Mutating a minibinder against a bacterial Rrf2 family transcriptional regulator

The target was a bacterial Rrf2 family transcriptional regulator: MRLTVQTDYALRMLMHLAVNADRLSTISEIAERYDISKNHLMKVAQVLSSWKIVESVRGRAGGLRLAREPNRITLGSVARPLEASSALVECFPGGAGTCGITPACKLKGILAEAKEAFFTVLDGYTVEDLVRRNPALHDLLTEAA

The starting minibinder: GDYDDWDEYDAMFYMFNVIQAYEDGDPEADDYFRYADEVFQAFKDIDNEELREYYRKMRAAYEARNA

Predicted starting complex, target first:
């Protein structure tokens, strides 16, 4: 199983914002910290903003921050919807859909259950869990680039 | 300006949120538009069609509300 670039970048953004909660962050600063695409990160930020997980502070001192407490953002609540169109196999939603046995395929049902179990594990962890008691992470995400 | 550390991606994200403010019926959306217009003027010479597309959408939302 492979998570999409969107999910990876979303979780990285949320860790950065949780560590740097005392100030606003920019798209460009986060992208440079992780050495990732600014365009992809901007698109991720738009999705998270639409879900009210992240917010843009409007006005002259604009910037990005978490819209919810880190302990109220489960990893599953971020990953599950971002992966909704990602197919493990071609007969899942978002796949090519050309498998000739799909109506009778027990494998599809078993794999769907495995995918749900993956997200159920992530439902047990929050953004707070990723950053709390983690001084090495705080050092890495607060150092000048 | 207040956006000295921004690049065009920060500007586009801000304009996206102004568009959202119009969609939400936010009474302060016109104030946000005026600032975003200033931000766009600072970046308008960058060759980025997506940036111009966000600006057009944002301006259209402003004009529709103020028609």
């Amino acid at each position: 199983m492979r998570l999409t670039v969107q999910t990876d970048y979303a979780l990285r953004m949320l860790m950065h914002l949780a560590v740097n909660a005392d100030r606003l962050s920019t798209i460009s600063e986060i992208a440079e910290r992780y050495d990732i695409s600014k365009n992809h990160l901007m698109k991720v930020a738009q999705v998270l903003s639409s879900w009210k997980i992240v917010e843009s502070v409007r006005g002259r001192a604009g910037g990005l921050r978490l819209a919810r407490e880190p302990n109220r953002i489960t990893l599953g609540s971020v990953a599950r919807p971002l992966e909704a169109s990602s197919a493990l196999v071609e007969c899942f939603p978002g796949g090519a859909g050309t498998c000739g046995i799909t109506p009778a395929c027990k494998l599809k049902g078993i794999l769907a259950e495995a995918k749900e179990a993956f997200f159920t594990v992530l439902d047990g962890y929050t953004v707070e869990d990723l950053v709390r008691r983690n001084p090495a992470l705080h050092d890495l995400l607060t150092e000048a680039a | 300006g207040d956006y000295d550390d921004w690049d065009e991606y920060d500007a586009m994200f801000y304009m996206f949120n102004v568009i959202q403010a119009y969609e939400d019926g936010d009474p302060e959306a016109d104030d946000y538009f005026r600032y975003a217009d200033e931000v766009f003027q600072a970046f308008k010479d960058i060759d980025n069609e997506e940036l111009r597309e966000y600006y057009r959408k944002m301006r259209a939302a402003y004009e529709a509300r103020n028609a």

All structures and binding outcomes described here were computed rather than measured.

1. The first variant put D2W/Y35E into the binder. Asp2 had rested against target Arg60, while Tyr35 touched target Gly59 and Arg60 and hydrogen-bonded to the latter's backbone. Predicted binding was about the same, and the starting design remained the running best. Trp2 touched both target residues and Glu35 only Gly59, so gains and losses may have cancelled.

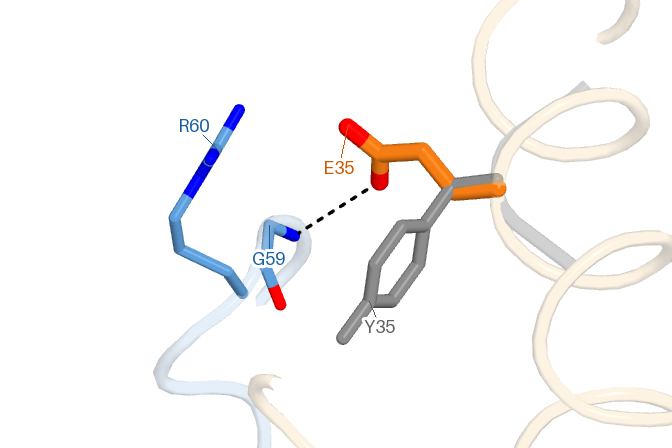
Y35E beside target Gly59 and Arg60, with the old side chain gray, the new one orange and target residues blue. Throughout, dashed lines are the polar contacts of just the one model drawn; only those that persist from model to model count as bonds in the text.

2. F13W/Y35A changed binder Tyr35 again, along with Phe13, which sat in helix 1 among target Ile27, Ala45, Gln46, Ser49, Ser56 and Leu64. The variant ranked far worse and was dropped. It could not be placed reliably on the target. Tryptophan may have been too bulky for that site, though losing the tyrosine could also have mattered.

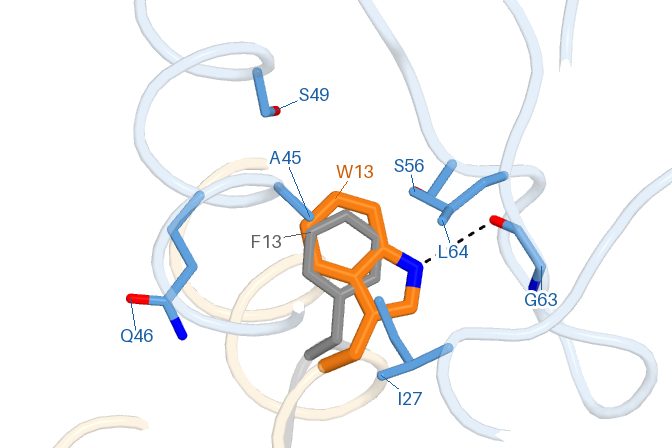
F13W among target Ile27, Ala45, Gln46, Ser49, Ser56 and Leu64.

3. D10E/F16E altered two helix 1 residues. Asp10 had touched target Thr26 and Ile27 and hydrogen-bonded to Ser28 and the nearby backbone, while Phe16 lay against target Gln46. Predicted affinity fell sharply, and neither mutation was kept. No dependable pose emerged, but the longer glutamate may have spoiled the geometry of Asp10's hydrogen bonds.

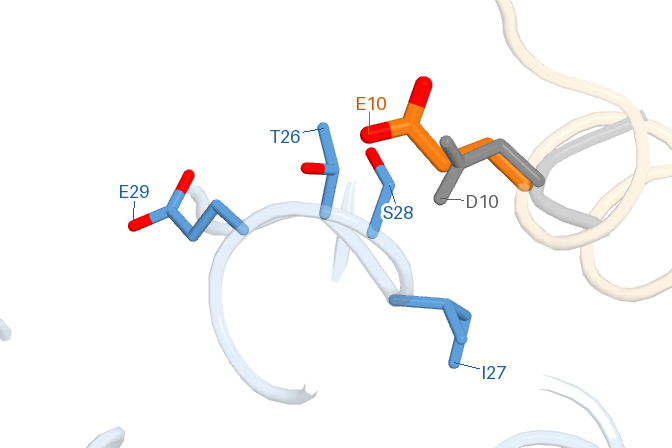
D10E, laid onto the earlier design's pose, with target Thr26, Ile27, Ser28 and Glu29.

4. Y32R replaced a helix 2 tyrosine that leaned on target Arg58. Predicted binding was stronger, making this the running best. Arg32 put a positive charge near Arg58, which would normally be unfavorable, so the local contacts do not explain the gain. A new hydrogen bond from binder Trp6 to the backbone of target Gly62 may have contributed.

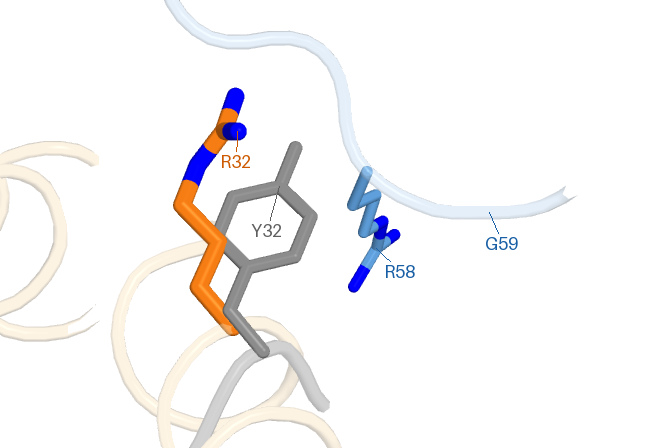
Y32R next to target Arg58 and Gly59.

5. Y9F removed the hydroxyl from a helix 1 tyrosine lying across target Lys38, Asn39 and Met42. The ranking hardly moved, and Tyr9 stayed. Phenylalanine kept the same neighbors, suggesting that the hydroxyl added little. Elsewhere, binder Asp10 lost its hydrogen bond to target Ser28.

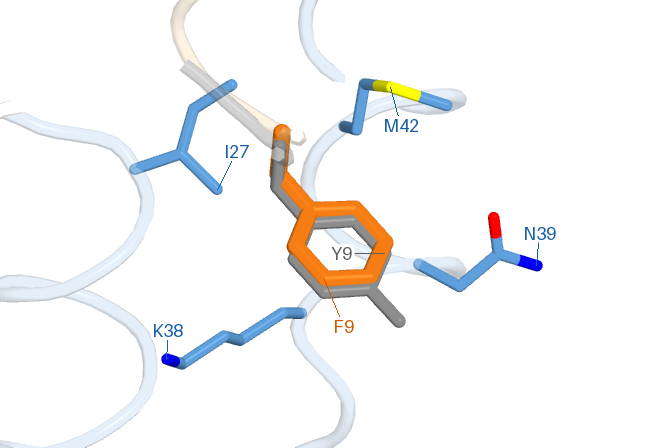
Y9F with target Ile27, Lys38, Asn39 and Met42.

6. D10A/F13Y changed the aspartate bonded to target Ile27 and Ser28, and the ring nestled by target Ala45 and Leu64. The variant was far inferior by the score and was set aside. Tyr13 kept most of the packing and hydrogen-bonded to target Ser49, whereas Ala10 only grazed target Ala61. Losing the aspartate's hydrogen bonds seemed the likelier cause.

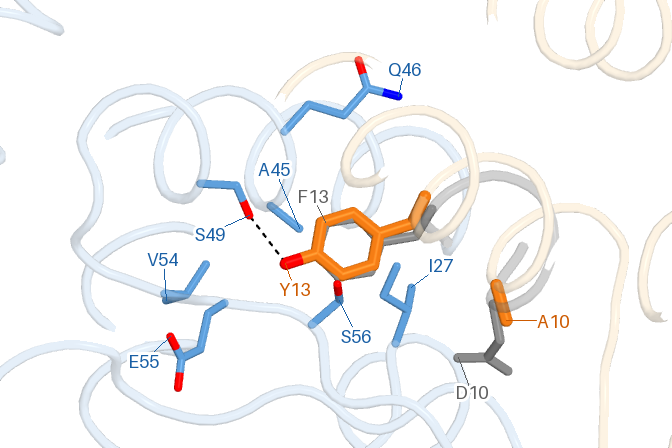
F13Y and D10A, with target residues including Ile27, Ala45, Gln46 and Ser49.

7. D5N/Y14E paired a loop aspartate that had no lasting target contact with a helix 1 tyrosine resting on target Arg58. Predicted affinity rose, and both mutations were carried forward. Asn5 brushed target Thr26 and Ser28, Glu14 hydrogen-bonded to target Ser56, and binder Asp2 and Glu38 gained salt bridges to target Arg60. An acid plausibly suited this arginine-bearing region, although neither mutation was tested alone.

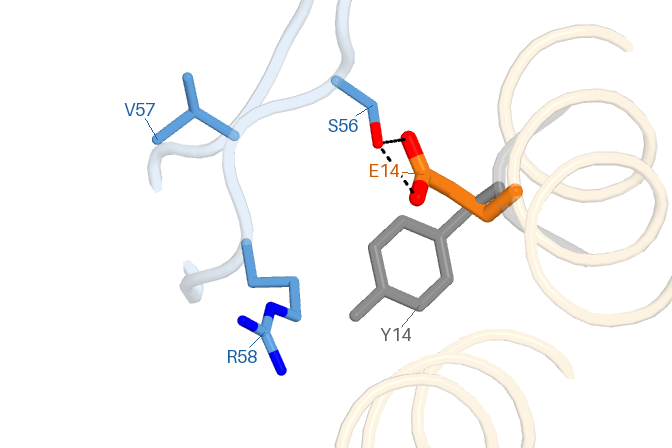
Y14E beside target Ser56, Val57 and Arg58.

8. E28W/E50T replaced two binder acids. Glu28, in a loop, had formed a salt bridge with target Arg58; Glu50, in helix 3, had formed one with target Lys43 and hydrogen-bonded to target Asn39. Predicted binding was weaker, so both acids stayed. Neither replacement held a steady contact, and the lost charge pairing probably accounted for the decline.

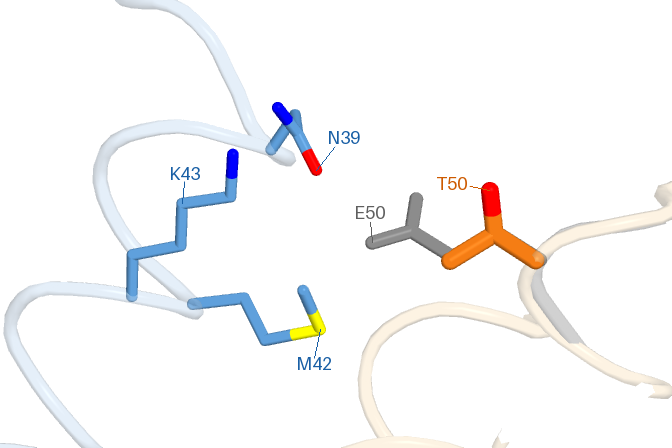
E50T near target Asn39, Met42 and Lys43.

9. In M12R/R32Q, the outgoing binder residues were Met12, which touched target Met42 from helix 1, and Arg32, which lay against target Arg58. This ranked far worse than the running best and was discarded. Both replacements kept those neighbors, but binder Glu50 lost its bonds to target Asn39 and Lys43. Arg12 may have brought unwelcome charge to a hydrophobic contact, though its effect was not isolated.

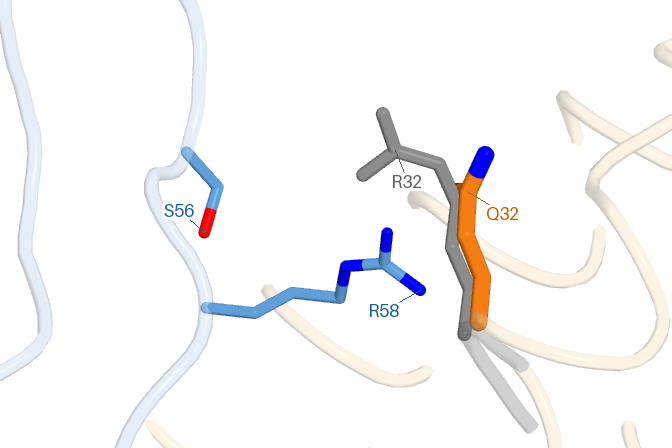
R32Q with target Ser56 and Arg58.

10. N17Y/D24E lay farther along helix 1, where Asn17 hydrogen-bonded to target Ser49 and Asp24 formed a salt bridge with target Lys52. The variant was superior by the score and became the running best. Tyr17 spread over target Ser49, Glu55 and Ser56, bonding to the backbone of Ser56, while Glu24 preserved the bridge. Binder Gln20 also gained hydrogen bonds to target Ser49 and Ser50. The broader contact probably helped, but the credit belongs to the pair.

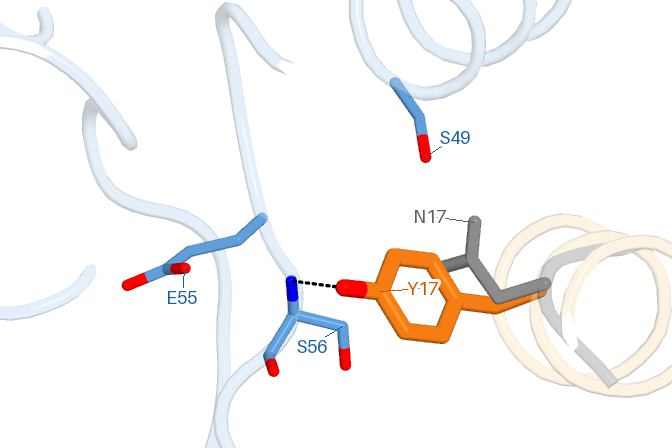
N17Y against target Ser49, Glu55 and Ser56.

11. Y9N/E28L exchanged the ring lying over target Lys38, Asn39 and Met42, and the acid paired with target Arg58. Predicted affinity held roughly level, and neither mutation was adopted. Asn9 kept the ring's neighbors and added a hydrogen bond to Asn39, while Leu28 had no stable partner. Either the salt bridge was dispensable or new hydrogen bonds, including some to target Ser28, may have offset its loss.

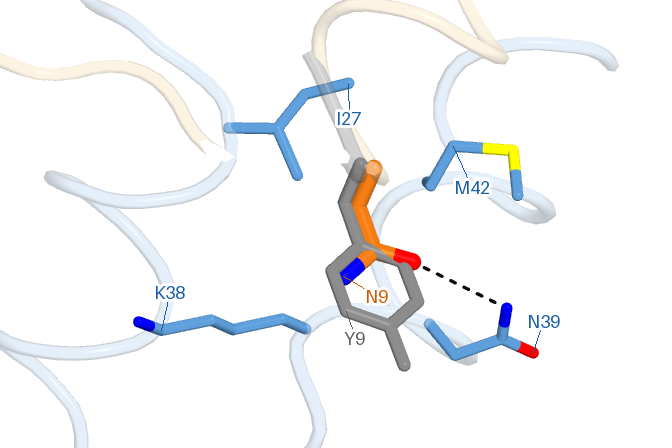
Y9N among target Ile27, Lys38, Asn39 and Met42.

12. D2P/Y35F revisited binder Asp2, now paired with target Arg60, and binder Tyr35, now touching target Arg58 and bonded to the backbone of target Gly59. The variant ranked about equally, leaving the running best unchanged. Pro2 only skimmed Arg60, and Phe35 kept the packing without the hydrogen bond. A new salt bridge from binder Asp31 to Arg58 may have compensated.

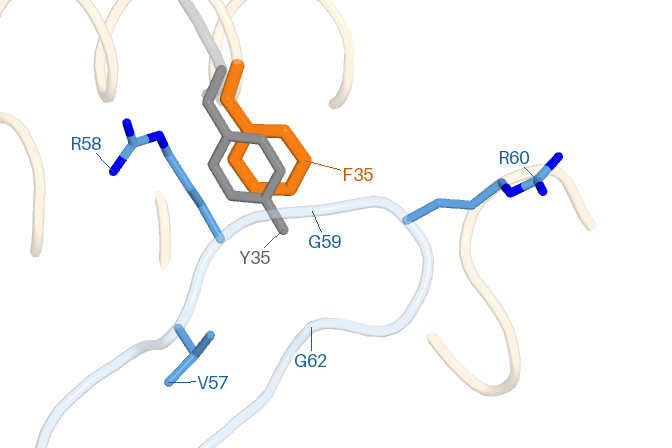
Y35F alongside target Val57, Arg58, Gly59, Arg60 and Gly62.

13. Y9W/E50Y changed the tyrosine over target Lys38, Asn39 and Met42, and the glutamate bonded to target Asn39 and Lys43. Predicted affinity fell, and the variant was left behind. Trp9 retained the old contacts, but Tyr50 made no consistent ones. As in variant 8, removing Glu50 was a likely cost, though the larger ring could have contributed.

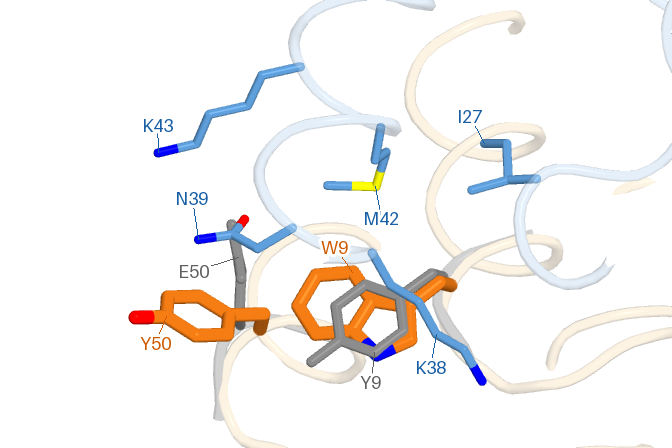
Y9W and E50Y with target Ile27, Lys38, Asn39, Met42 and Lys43.

14. Y3H/F13Y involved a loop tyrosine that lightly touched target Gly59 and Arg60, and the phenylalanine seated by target Ile27, Ala45 and Leu64. Predicted binding was essentially unchanged, so neither was kept. His3 hydrogen-bonded to the backbone of Gly59 and Arg60, and Tyr13 kept its packing while bonding to target Ser49. Binder Tyr17 and Gln20 lost hydrogen bonds, perhaps balancing those gains. The apparent tolerance for Tyr13 pointed again to D10A as the trouble in variant 6.

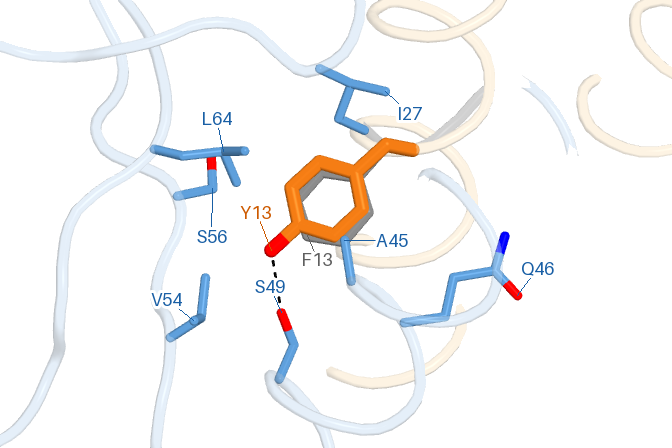
F13Y amid target Ile27, Ala45, Gln46, Ser49 and Leu64.

15. Y3W/M12F enlarged the same loop tyrosine by target Gly59 and Arg60, plus the methionine touching target Met42. The result was inferior by the score and was not retained. Trp3 made the same contacts as His3, and Phe12 still met Met42, but binder Glu50 lost its bonds to target Asn39 and Lys43. That loss accompanied both Met12 replacements, hinting that larger side chains there disturbed the neighboring contacts.

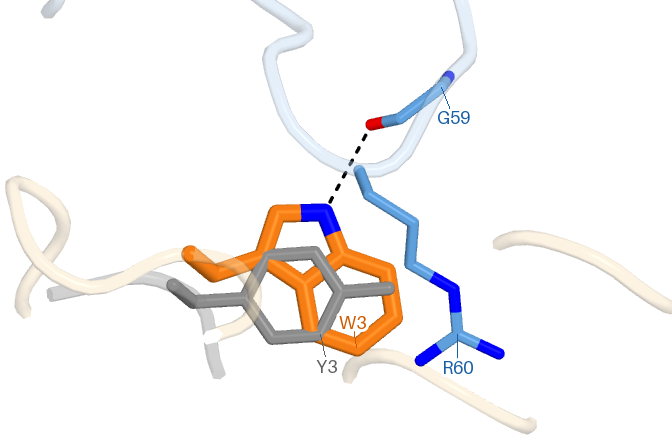
Y3W beside target Gly59 and Arg60.

16. F16M/Y17N swapped the ring against target Gln46 and reverted the tyrosine covering target Ser49, Glu55 and Ser56. Predicted binding weakened, and the running best stood. Met16 touched target Met42 and Gln46, while Asn17 hydrogen-bonded to Gln46 and Ser49 but no longer reached Glu55 or Ser56. Read with variant 10, this suggested that the tyrosine's wider coverage mattered.

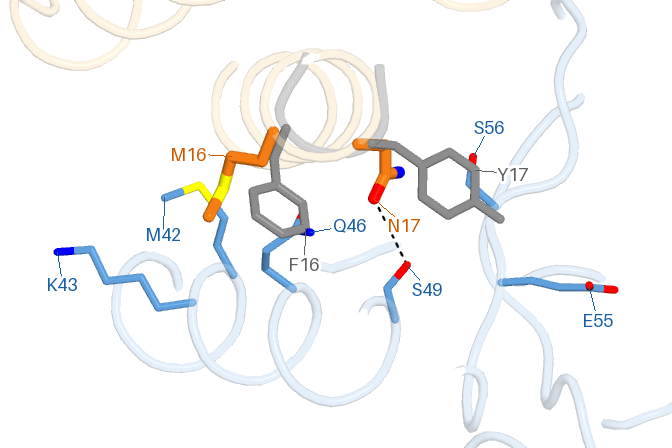
Y17N and F16M with target Met42, Lys43, Gln46, Ser49, Glu55 and Ser56.

17. F16D put a small acid in place of the binder ring resting on target Gln46. Predicted affinity was much the same, and Phe16 stayed. Asp16 still touched Gln46, and binder Gln20 gained a hydrogen bond to that residue's backbone. An aromatic side chain thus seemed unnecessary here, making D10E the stronger suspect in variant 3.

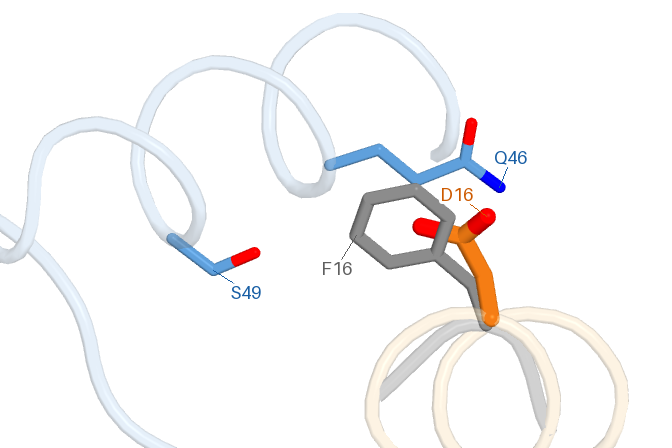
F16D next to target Gln46 and Ser49.

The best design overall carried D5N/Y14E/N17Y/D24E/Y32R and ranked far better than the start, with a confidently predicted interface: GDYDNWDEYDAMFEMFYVIQAYEEGDPEADDRFRYADEVFQAFKDIDNEELREYYRKMRAAYEARNA

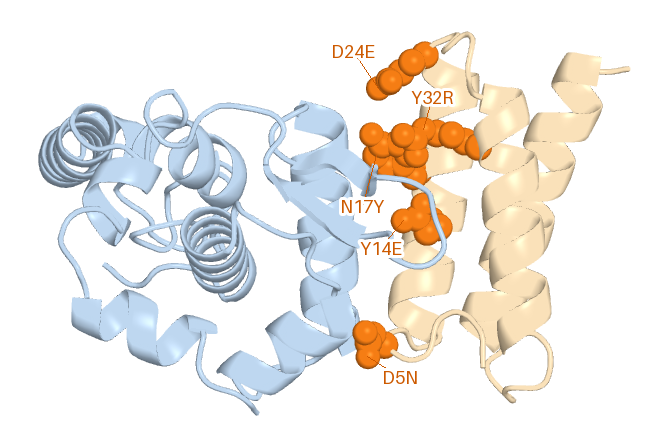
The final complex, with the target pale blue, the binder pale orange and side chains that differ from the start as orange spheres.

The predictions favor a binder whose helix 1 carries the interface. That means aspartate at position 10 to hydrogen-bond with target Ile27 and Ser28, methionine at 12 against target Met42, and phenylalanine or tyrosine at 13 beside target Ala45 and Leu64. They also favor glutamate at 14 and tyrosine at 17, both reaching target Ser56, and a helix 3 glutamate at 50 for target Asn39 and Lys43. These preferences are inferred from paired mutations; only arginine at 32 improved the ranking on its own, for unclear reasons.

Binder positions 9 and 16 appear more forgiving. The predictions argue against lengthening or removing the Asp10 side chain, putting tryptophan at 13, placing arginine or phenylalanine at 12, or giving up the charge at 50.